Design notes: a minibinder against a DNA polymerase beta domain protein region

The target is the DNA polymerase beta domain protein region from Rhodothermus marinus, and the binder is a minibinder of 67 residues. Every structure and every binding outcome below is computed from models, not measured, so each effect on binding is a prediction.

Target sequence: MDPLLSDREALMARLRPVLEARPEVVFALLFGSVARGQATPLSDVDVGIYTEQPLDLPELGGLVNELEQVAGRPVDVVELREALEQWPALAYEAVAHGKLIFCRDEDRWVDFKCRTFLAYFDTEPLRRMMRDAFLERLKKGQLAERRYAGIPPSS

Starting binder sequence: MKYKDFLDGGLSKETFEQMLIVALKAMAKYDDREEIKQAIFDKLKEDYDEDLVLDFIDFVFDQAMPQ

In silico complex, binder last:
Amino acid sequence: MDPLLSDREALMARLRPVLEARPEVVFALLFGSVARGQATPLSDVDVGIYTEQPLDLPELGGLVNELEQVAGRPVDVVELREALEQWPALAYEAVAHGKLIFCRDEDRWVDFKCRTFLAYFDTEPLRRMMRDAFLERLKKGQLAERRYAGIPPSS
Amino acid sequence: MKYKDFLDGGLSKETFEQMLIVALKAMAKYDDREEIKQAIFDKLKEDYDEDLVLDFIDFVFDQAMPQ
Repeated sequence: MDPLLSDREALMARLRPVLEARPEVVFALLFGSVARGQATPLSDVDVGIYTEQPLDLPELGGLVNELEQVAGRPVDVVELREALEQWPALAYEAVAHGKLIFCRDEDRWVDFKCRTFLAYFDTEPLRRMMRDAFLERLKKGQLAERRYAGIPPSS
Repeated sequence: MKYKDFLDGGLSKETFEQMLIVALKAMAKYDDREEIKQAIFDKLKEDYDEDLVLDFIDFVFDQAMPQ
């Protein structure tokens, strides 16, 4: 067994009871460098939660403290509905590359995944336009070199 | 195929969403990739062109089911 994979599964097993004890948490994901198997001993643990209602500051602080106690290292908690609204690429990262810690409502998990993928796909034309503009500037650099040699650039 | 290609081909965003929900439900129900693909195909071929369904399945597995 790969020790890194065993560490991740052991970590999720320690996190799960803390998260599952809170009925307002519908599902939770481990994501980021730890989920990808790229963590160092200094890496933070990234946890995404989906809650019925946003946690207030005392509830969130209590959750973070308990998670840090069982993890033995810093834990960053992200509310997944907020992440989807503000950072669709972060939400996509969590959904597509994260690991499910637990889920008490499969239909909500499926719905959240669907909304996250669609939001990410909706930004794909913009991301493609930015990529194409970058590649066009590289091509213009080559054509600018050719322009010194008599070849006009294209836009 | 990219997501935009489906829409440019005339598939409404709402229809794409319905197909995606079918795919995600199949992924939640089965663990085996070929079993998931078969479940999606069987469900969607009743309502949609088979070539479209196959293109959709390939897209979804590229985007929604990382290796």

1. The first candidate carries the mutation A64T, on helix 4 of the binder. It is predicted to improve binding over the starting design, by a plain margin. Ala64 rests against the target's Phe117, and Thr64 keeps that same contact. The partner does not change, so the likely benefit is the larger side chain, which can cover a little more of the Phe117 ring. Thr64 is carried forward, and this design becomes the template.

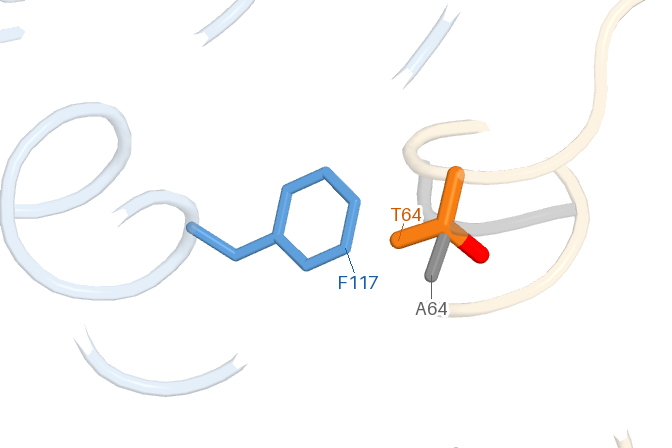
Close-up of A64T beside the target's Phe117, with the old side chain in gray, the new one in orange and the target residue in blue. The close-ups each come from a single predicted structure, whose polar contacts are dashed; a bond that most other predictions lack is treated as absent in the text.

2. The next candidate makes the single mutation L20S on helix 2, and the predicted effect is strongly negative. In the template, Leu20 sits against the target's Cys114 and Leu118. The model does not place the Ser20 variant with confidence, so its own contacts cannot be read. A probable reason is that serine is small and polar, and gives up most of the greasy surface that leucine offers to Leu118. The template stays as it was.

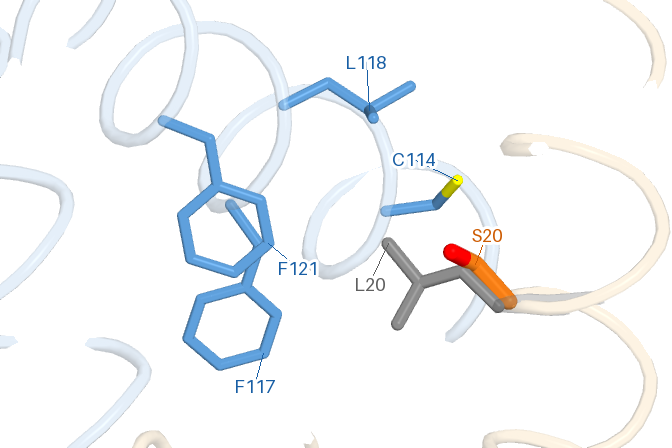
Close-up of L20S, with the variant laid onto the template's pose, near the target's Cys114, Phe117, Leu118 and Phe121.

3. Y3H + F16L + F59M changes three aromatic residues at once, on helices 1, 2 and 4. A large predicted loss follows. In the template all three side chains lie against the target's Phe121, and Phe16 also touches Leu118. The variant has no reliable modelled pose. Together the mutations remove two phenyl rings and swap a tyrosine for a more polar ring, which probably weakens the grip on Phe121. This candidate cannot show which change matters most, and the template is kept.

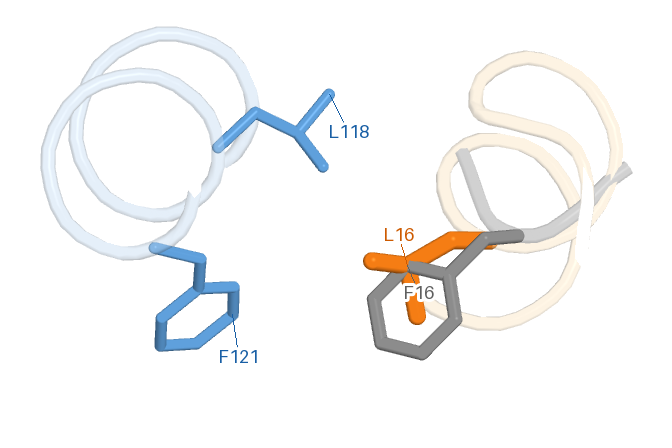
Close-up of F16L, with the variant laid onto the template's pose, near the target's Leu118 and Phe121.

4. Position 64 is changed again, this time by T64S, and the candidate is expected to be a weaker binder than the template. Thr64 packs against the target's Phe117, while Ser64 holds no lasting contact with the target. Nearby, the binder's Pro66 picks up Phe117, but the backbone hydrogen bond from Gln63 to the target's Tyr92 is lost. Serine lacks threonine's methyl group, which is probably the part that suits the Phe117 ring. Thr64 remains in the template.

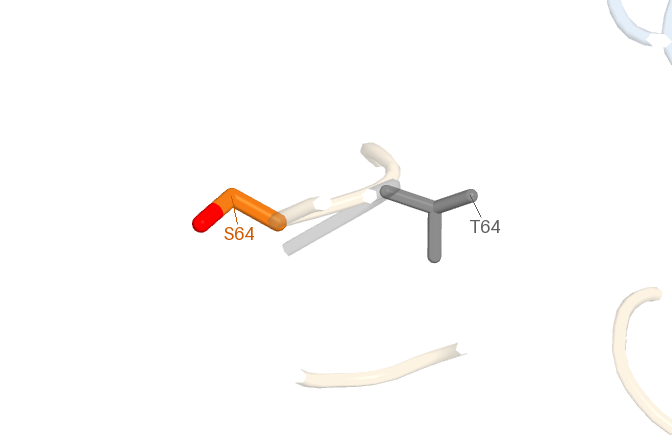
Close-up of T64S, with the old binder laid onto the new pose and no target residue near enough to be drawn.

5. Y3F + I21M + K25Y alters helix 1 once and helix 2 twice, and is predicted to impair binding severely. In the template, Tyr3 lies on the target's Phe121, Ile21 on Cys114, and Lys25 along Val110. No trustworthy pose is available for the variant. All three replacements are themselves largely hydrophobic, so lost greasiness is not an obvious explanation, and the old contacts do not say which mutation is to blame. The template is unchanged.

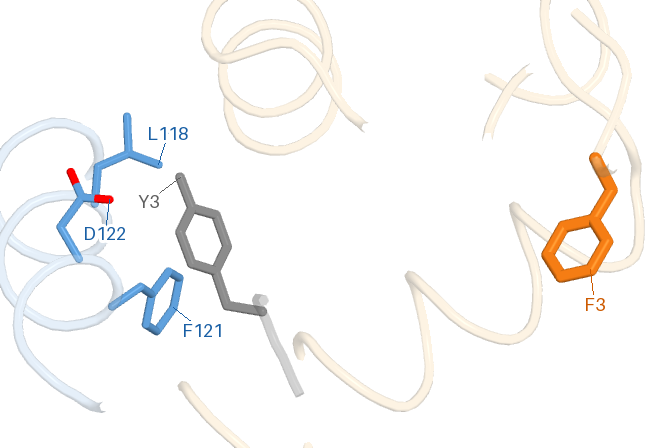
Close-up of Y3F, with the variant laid onto the template's pose, near the target's Leu118, Phe121 and Asp122.

6. With K2E + E17D + L20M, the candidate is again predicted to destabilize the complex by a wide margin. Lys2, in the loop before helix 1, sits near the target's Arg128, a like charge. Glu17 and Leu20, both on helix 2, pack against Cys114 and Leu118. Glu2 should in principle suit Arg128 better, yet any such benefit does not rescue the set. Asp17 is shorter than glutamate and may reach the target less well, but the model gives no dependable pose and the three effects cannot be separated. The template stands.

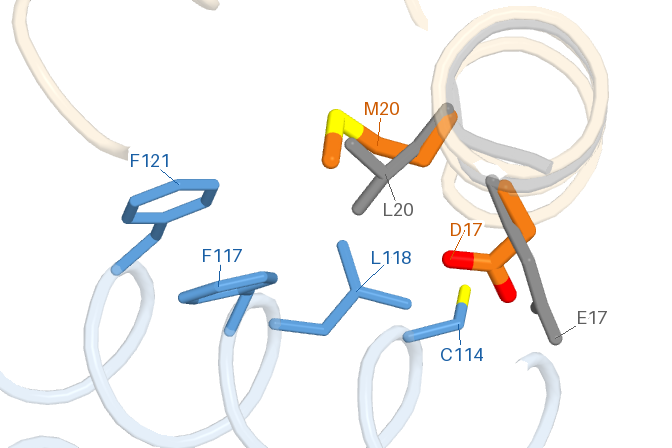
Close-up of E17D and L20M, with the variant laid onto the template's pose, near the target's Cys114, Phe117, Leu118 and Phe121.

7. F59L, a single mutation on helix 4, brings a large predicted loss. Phe59 packs against the target's Phe121 in the template, and the Leu59 variant cannot be positioned with confidence. Leucine is still hydrophobic, so greasiness alone does not seem to be enough here. The flat aromatic ring is probably what suits Phe121. Phe59 is retained in the template.

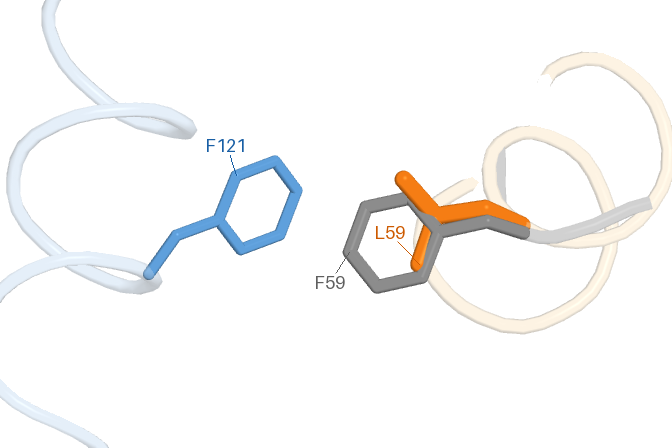
Close-up of F59L, with the variant laid onto the template's pose, near the target's Phe121.

8. K2G + K4Y + A28V combines changes in the first loop, helix 1 and helix 2, and it is predicted to stabilize the complex by a plain margin. Gly2 removes the positive charge near the target's Arg128 and only grazes Glu124. Lys4 had no steady contact, whereas Tyr4 packs on Asp122 and Pro125, hydrogen bonds to Asp122, and makes a backbone hydrogen bond to Glu124. Val28 now rests on Glu106, which Ala28 hardly met. Tyr3 also gains a backbone hydrogen bond to Glu124. More contact and less charge repulsion probably both help, though their shares are unknown. All three mutations join Thr64 in the new template.

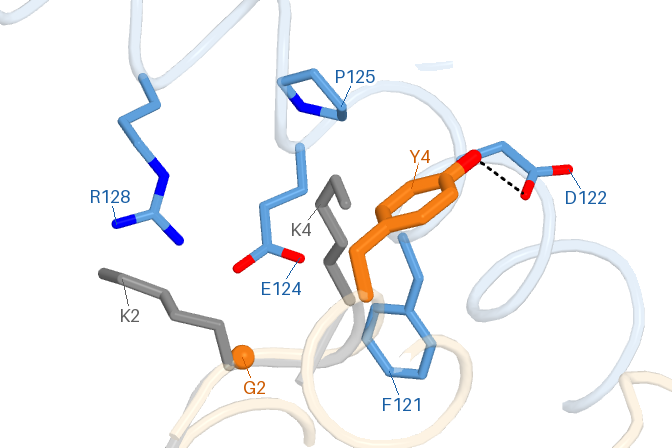
Close-up of K4Y and K2G near the target's Phe121, Asp122, Glu124, Pro125 and Arg128.

9. T64A returns position 64 to alanine within the new template, and the predicted effect is negative. Both Thr64 and Ala64 lie against the target's Phe117, so the list of contacts alone does not explain the drop. The smaller alanine presumably covers less of the ring, which agrees with the result of the opposite change in the starting design. Thr64 stays in the template.

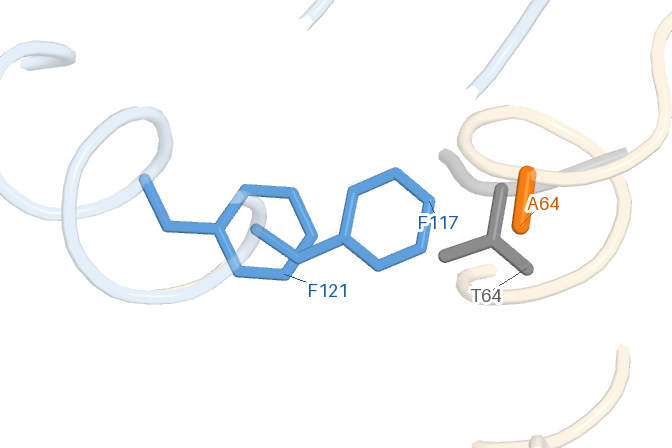
Close-up of T64A near the target's Phe117 and Phe121.

10. Y3H is now tried alone on helix 1, and the candidate is expected to be a much weaker binder. Tyr3 packs on the target's Phe121, and its backbone hydrogen bonds to Glu124. No pose of the His3 variant is firm enough to interpret. Histidine keeps an aromatic ring, but a smaller and more polar one, so poorer packing on Phe121 is a reasonable guess. The template keeps Tyr3.

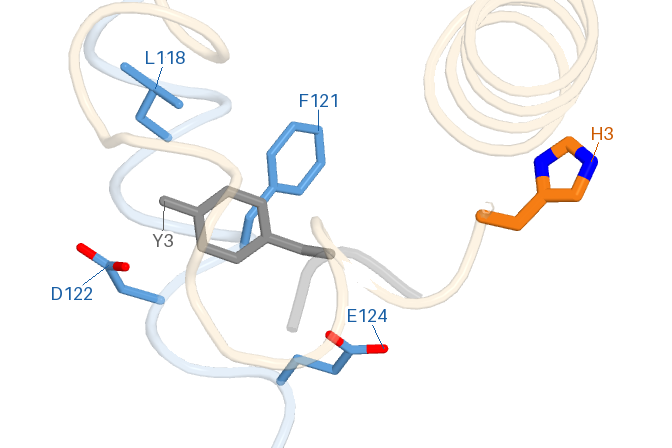
Close-up of Y3H, with the variant laid onto the template's pose, near the target's Leu118, Phe121, Asp122 and Glu124.

11. The single mutation F16H, on helix 2, is predicted to impair binding heavily. Phe16 touches two hydrophobic residues of the target, Leu118 and Phe121. The His16 variant lacks a pose that can be relied on. Placing a more polar ring between these greasy partners probably costs more than it returns. Phe16 remains in the template.

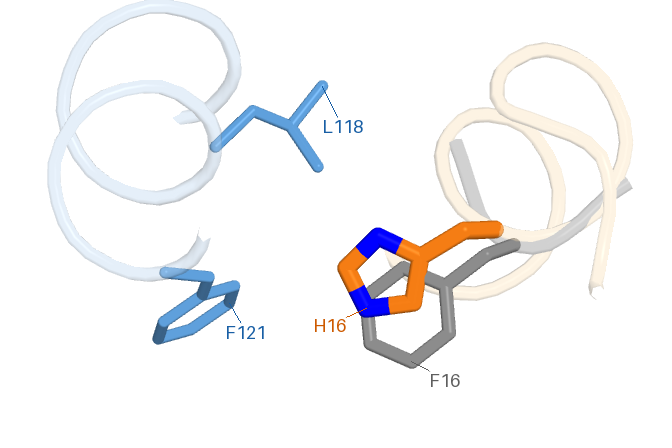
Close-up of F16H, with the variant laid onto the template's pose, near the target's Leu118 and Phe121.

12. F59D puts an acidic residue on helix 4 in place of Phe59, and the result is a large predicted loss. The template's phenyl ring packs against the target's Phe121. With Asp59, the model reaches no settled arrangement. A short, charged side chain has little to offer an aromatic ring, and burying its charge there would be unfavorable, which is the likely reason. The template does not change.

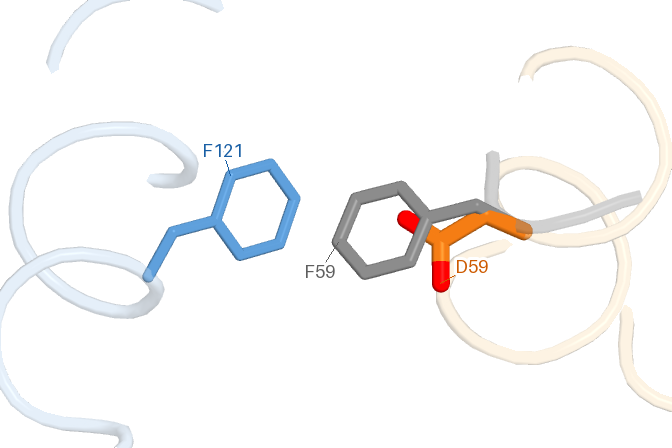
Close-up of F59D, with the variant laid onto the template's pose, near the target's Phe121.

13. M27Q, on helix 2, is predicted to improve binding by a plain margin. Met27 has no steady contact with the target, and Gln27 only skims Lys113. So faint a contact does not explain the gain. One possibility is that a polar side chain is simply more at ease than methionine in a place that is not packed against the target. Gln27 is carried forward, and this design is now the template.

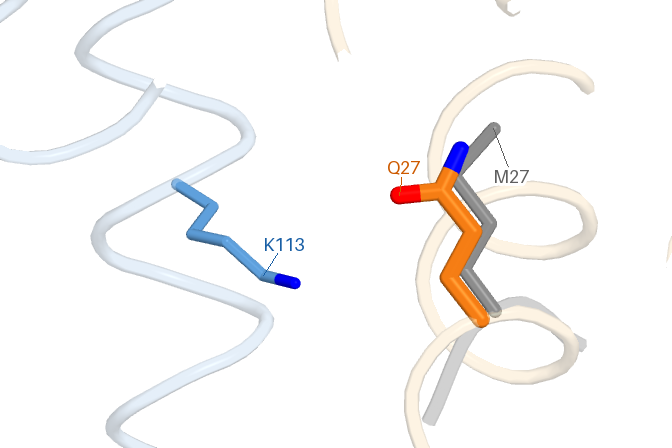
Close-up of M27Q near the target's Lys113.

14. For Y4S on helix 1, the predicted effect is close to nil. Tyr4 packs on the target's Asp122 and Pro125, and its side chain hydrogen bonds to the backbone of Asp122. Ser4 gives these up, but its backbone hydrogen bonds to Glu124 and it forms another hydrogen bond to Arg128. The new polar contacts may offset the lost packing. With no advantage predicted, the template keeps Tyr4.

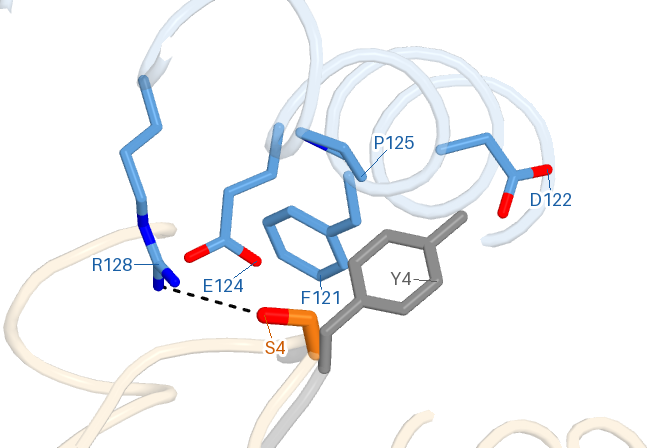
Close-up of Y4S near the target's Phe121, Asp122, Glu124, Pro125 and Arg128.

15. K25R, on helix 2, leaves predicted binding about level with the template. Lys25 packs along the target's Val110. Arg25 keeps that contact and adds a salt bridge with Asp107. The extra charge pairing brings no clear predicted benefit, perhaps because such a bond at an interface must first pay for the water it displaces. Lys25 stays in the template.

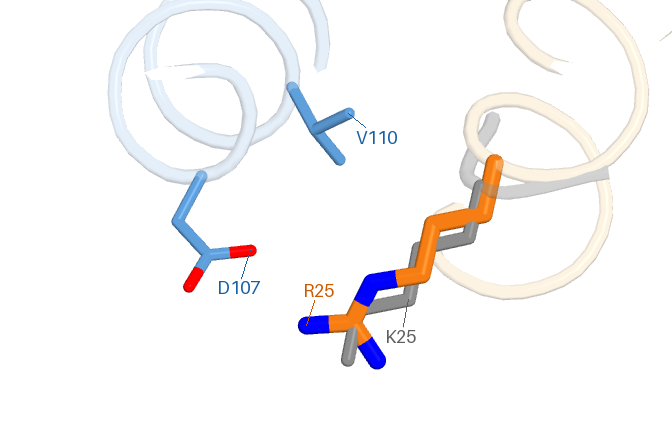
Close-up of K25R near the target's Asp107 and Val110.

16. Y3F + Y4S + E17D is predicted to destabilize the complex strongly. Tyr3 packs on the target's Phe121, Tyr4 engages Asp122 and Pro125, and Glu17 lies against Cys114 and Leu118. The variant's pose is too uncertain to read. Since Y4S alone is nearly neutral, the loss more likely comes from Y3F, E17D or the combination, and nothing here separates them. The template is retained.

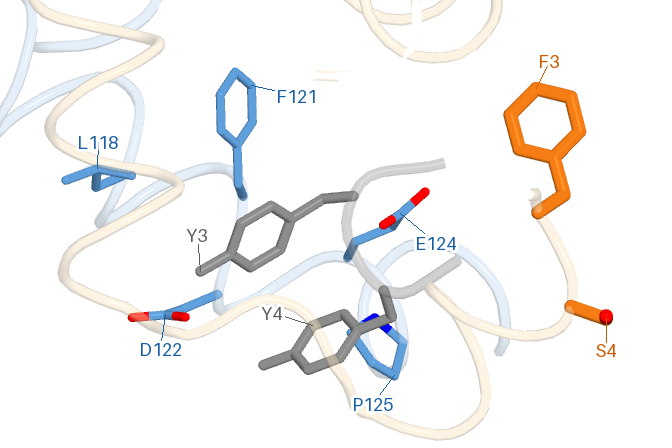
Close-up of Y3F and Y4S, with the variant laid onto the template's pose, near the target's Leu118, Phe121, Asp122, Glu124 and Pro125.

17. F16Y + E17N + I21Q makes three changes along helix 2, and a large loss is predicted. Phe16 contacts the target's Leu118 and Phe121, Glu17 contacts Cys114 and Leu118, and Ile21 contacts Cys114. The variant yields no pose worth interpreting. Tyr16 and Gln21 both bring polarity to a hydrophobic surface, a plausible cause, although the separate contributions stay unknown. The template holds.

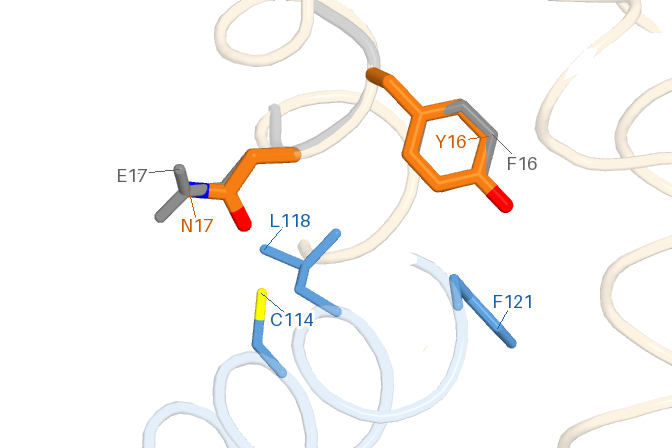
Close-up of F16Y and E17N, with the variant laid onto the template's pose, near the target's Cys114, Leu118 and Phe121.

18. E17R + D62E + Q63K, on helices 2 and 4, is expected to bind about as well as the template. Arg17 still packs on the target's Leu118 but leaves Cys114. Residue 62 has no steady contact either way. Lys63 keeps both the backbone hydrogen bond to Tyr92 and the packing on Phe121, while Tyr3 gains a hydrogen bond to Asp122 and packs on it. The retained and gained contacts may balance the lost one. The template keeps Glu17, Asp62 and Gln63.

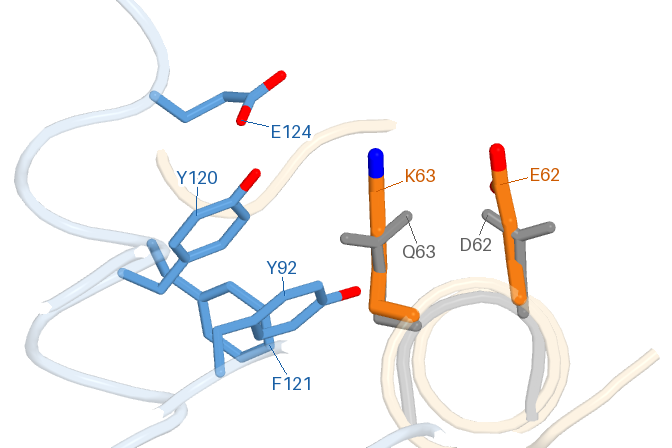
Close-up of Q63K and D62E near the target's Tyr92, Tyr120, Phe121 and Glu124.

The best design overall is therefore the template set by M27Q. It differs from the start by K2G + K4Y + M27Q + A28V + A64T, is predicted to bind far better than the start, and has a confidently modelled interface.

Final binder sequence: MGYYDFLDGGLSKETFEQMLIVALKAQVKYDDREEIKQAIFDKLKEDYDEDLVLDFIDFVFDQTMPQ

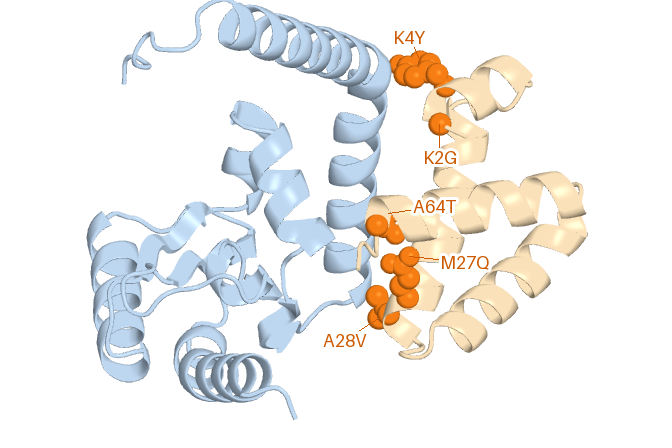
The whole final complex, with the target in pale blue, the binder in pale orange and the side chains that differ from the start as orange spheres.

What this target wants from a binder, as far as the predictions go, is a hydrophobic, largely aromatic surface laid against its Phe121, Leu118, Cys114 and Phe117. Phe59 is the clearest case: leucine and aspartate each fail alone. Phe16 does not tolerate histidine, and leucine and tyrosine appear there only in losing combinations. Tyr3 does not tolerate histidine either, while phenylalanine remains unresolved, having been tried only alongside other changes. At position 20, leucine is favored over serine, and methionine is untested alone. Position 64 favors threonine over both alanine and serine, against Phe117. Ile21 was changed only in losing groups, so its own weight is uncertain. Leu24, packed on Lys113, Cys114 and Phe117, and Lys13, salt bridged to Asp122, were never varied.

Other positions look more forgiving. Position 4 accepts tyrosine or serine, position 25 lysine or arginine, and position 17 can apparently carry arginine, though shorter aspartate and asparagine occur only in failed sets. Glutamine is favored over methionine at position 27, for reasons the contacts leave open. The predictions advise against placing small, polar or charged side chains where the binder meets Phe121 and Leu118, and against assuming that an added salt bridge will improve binding.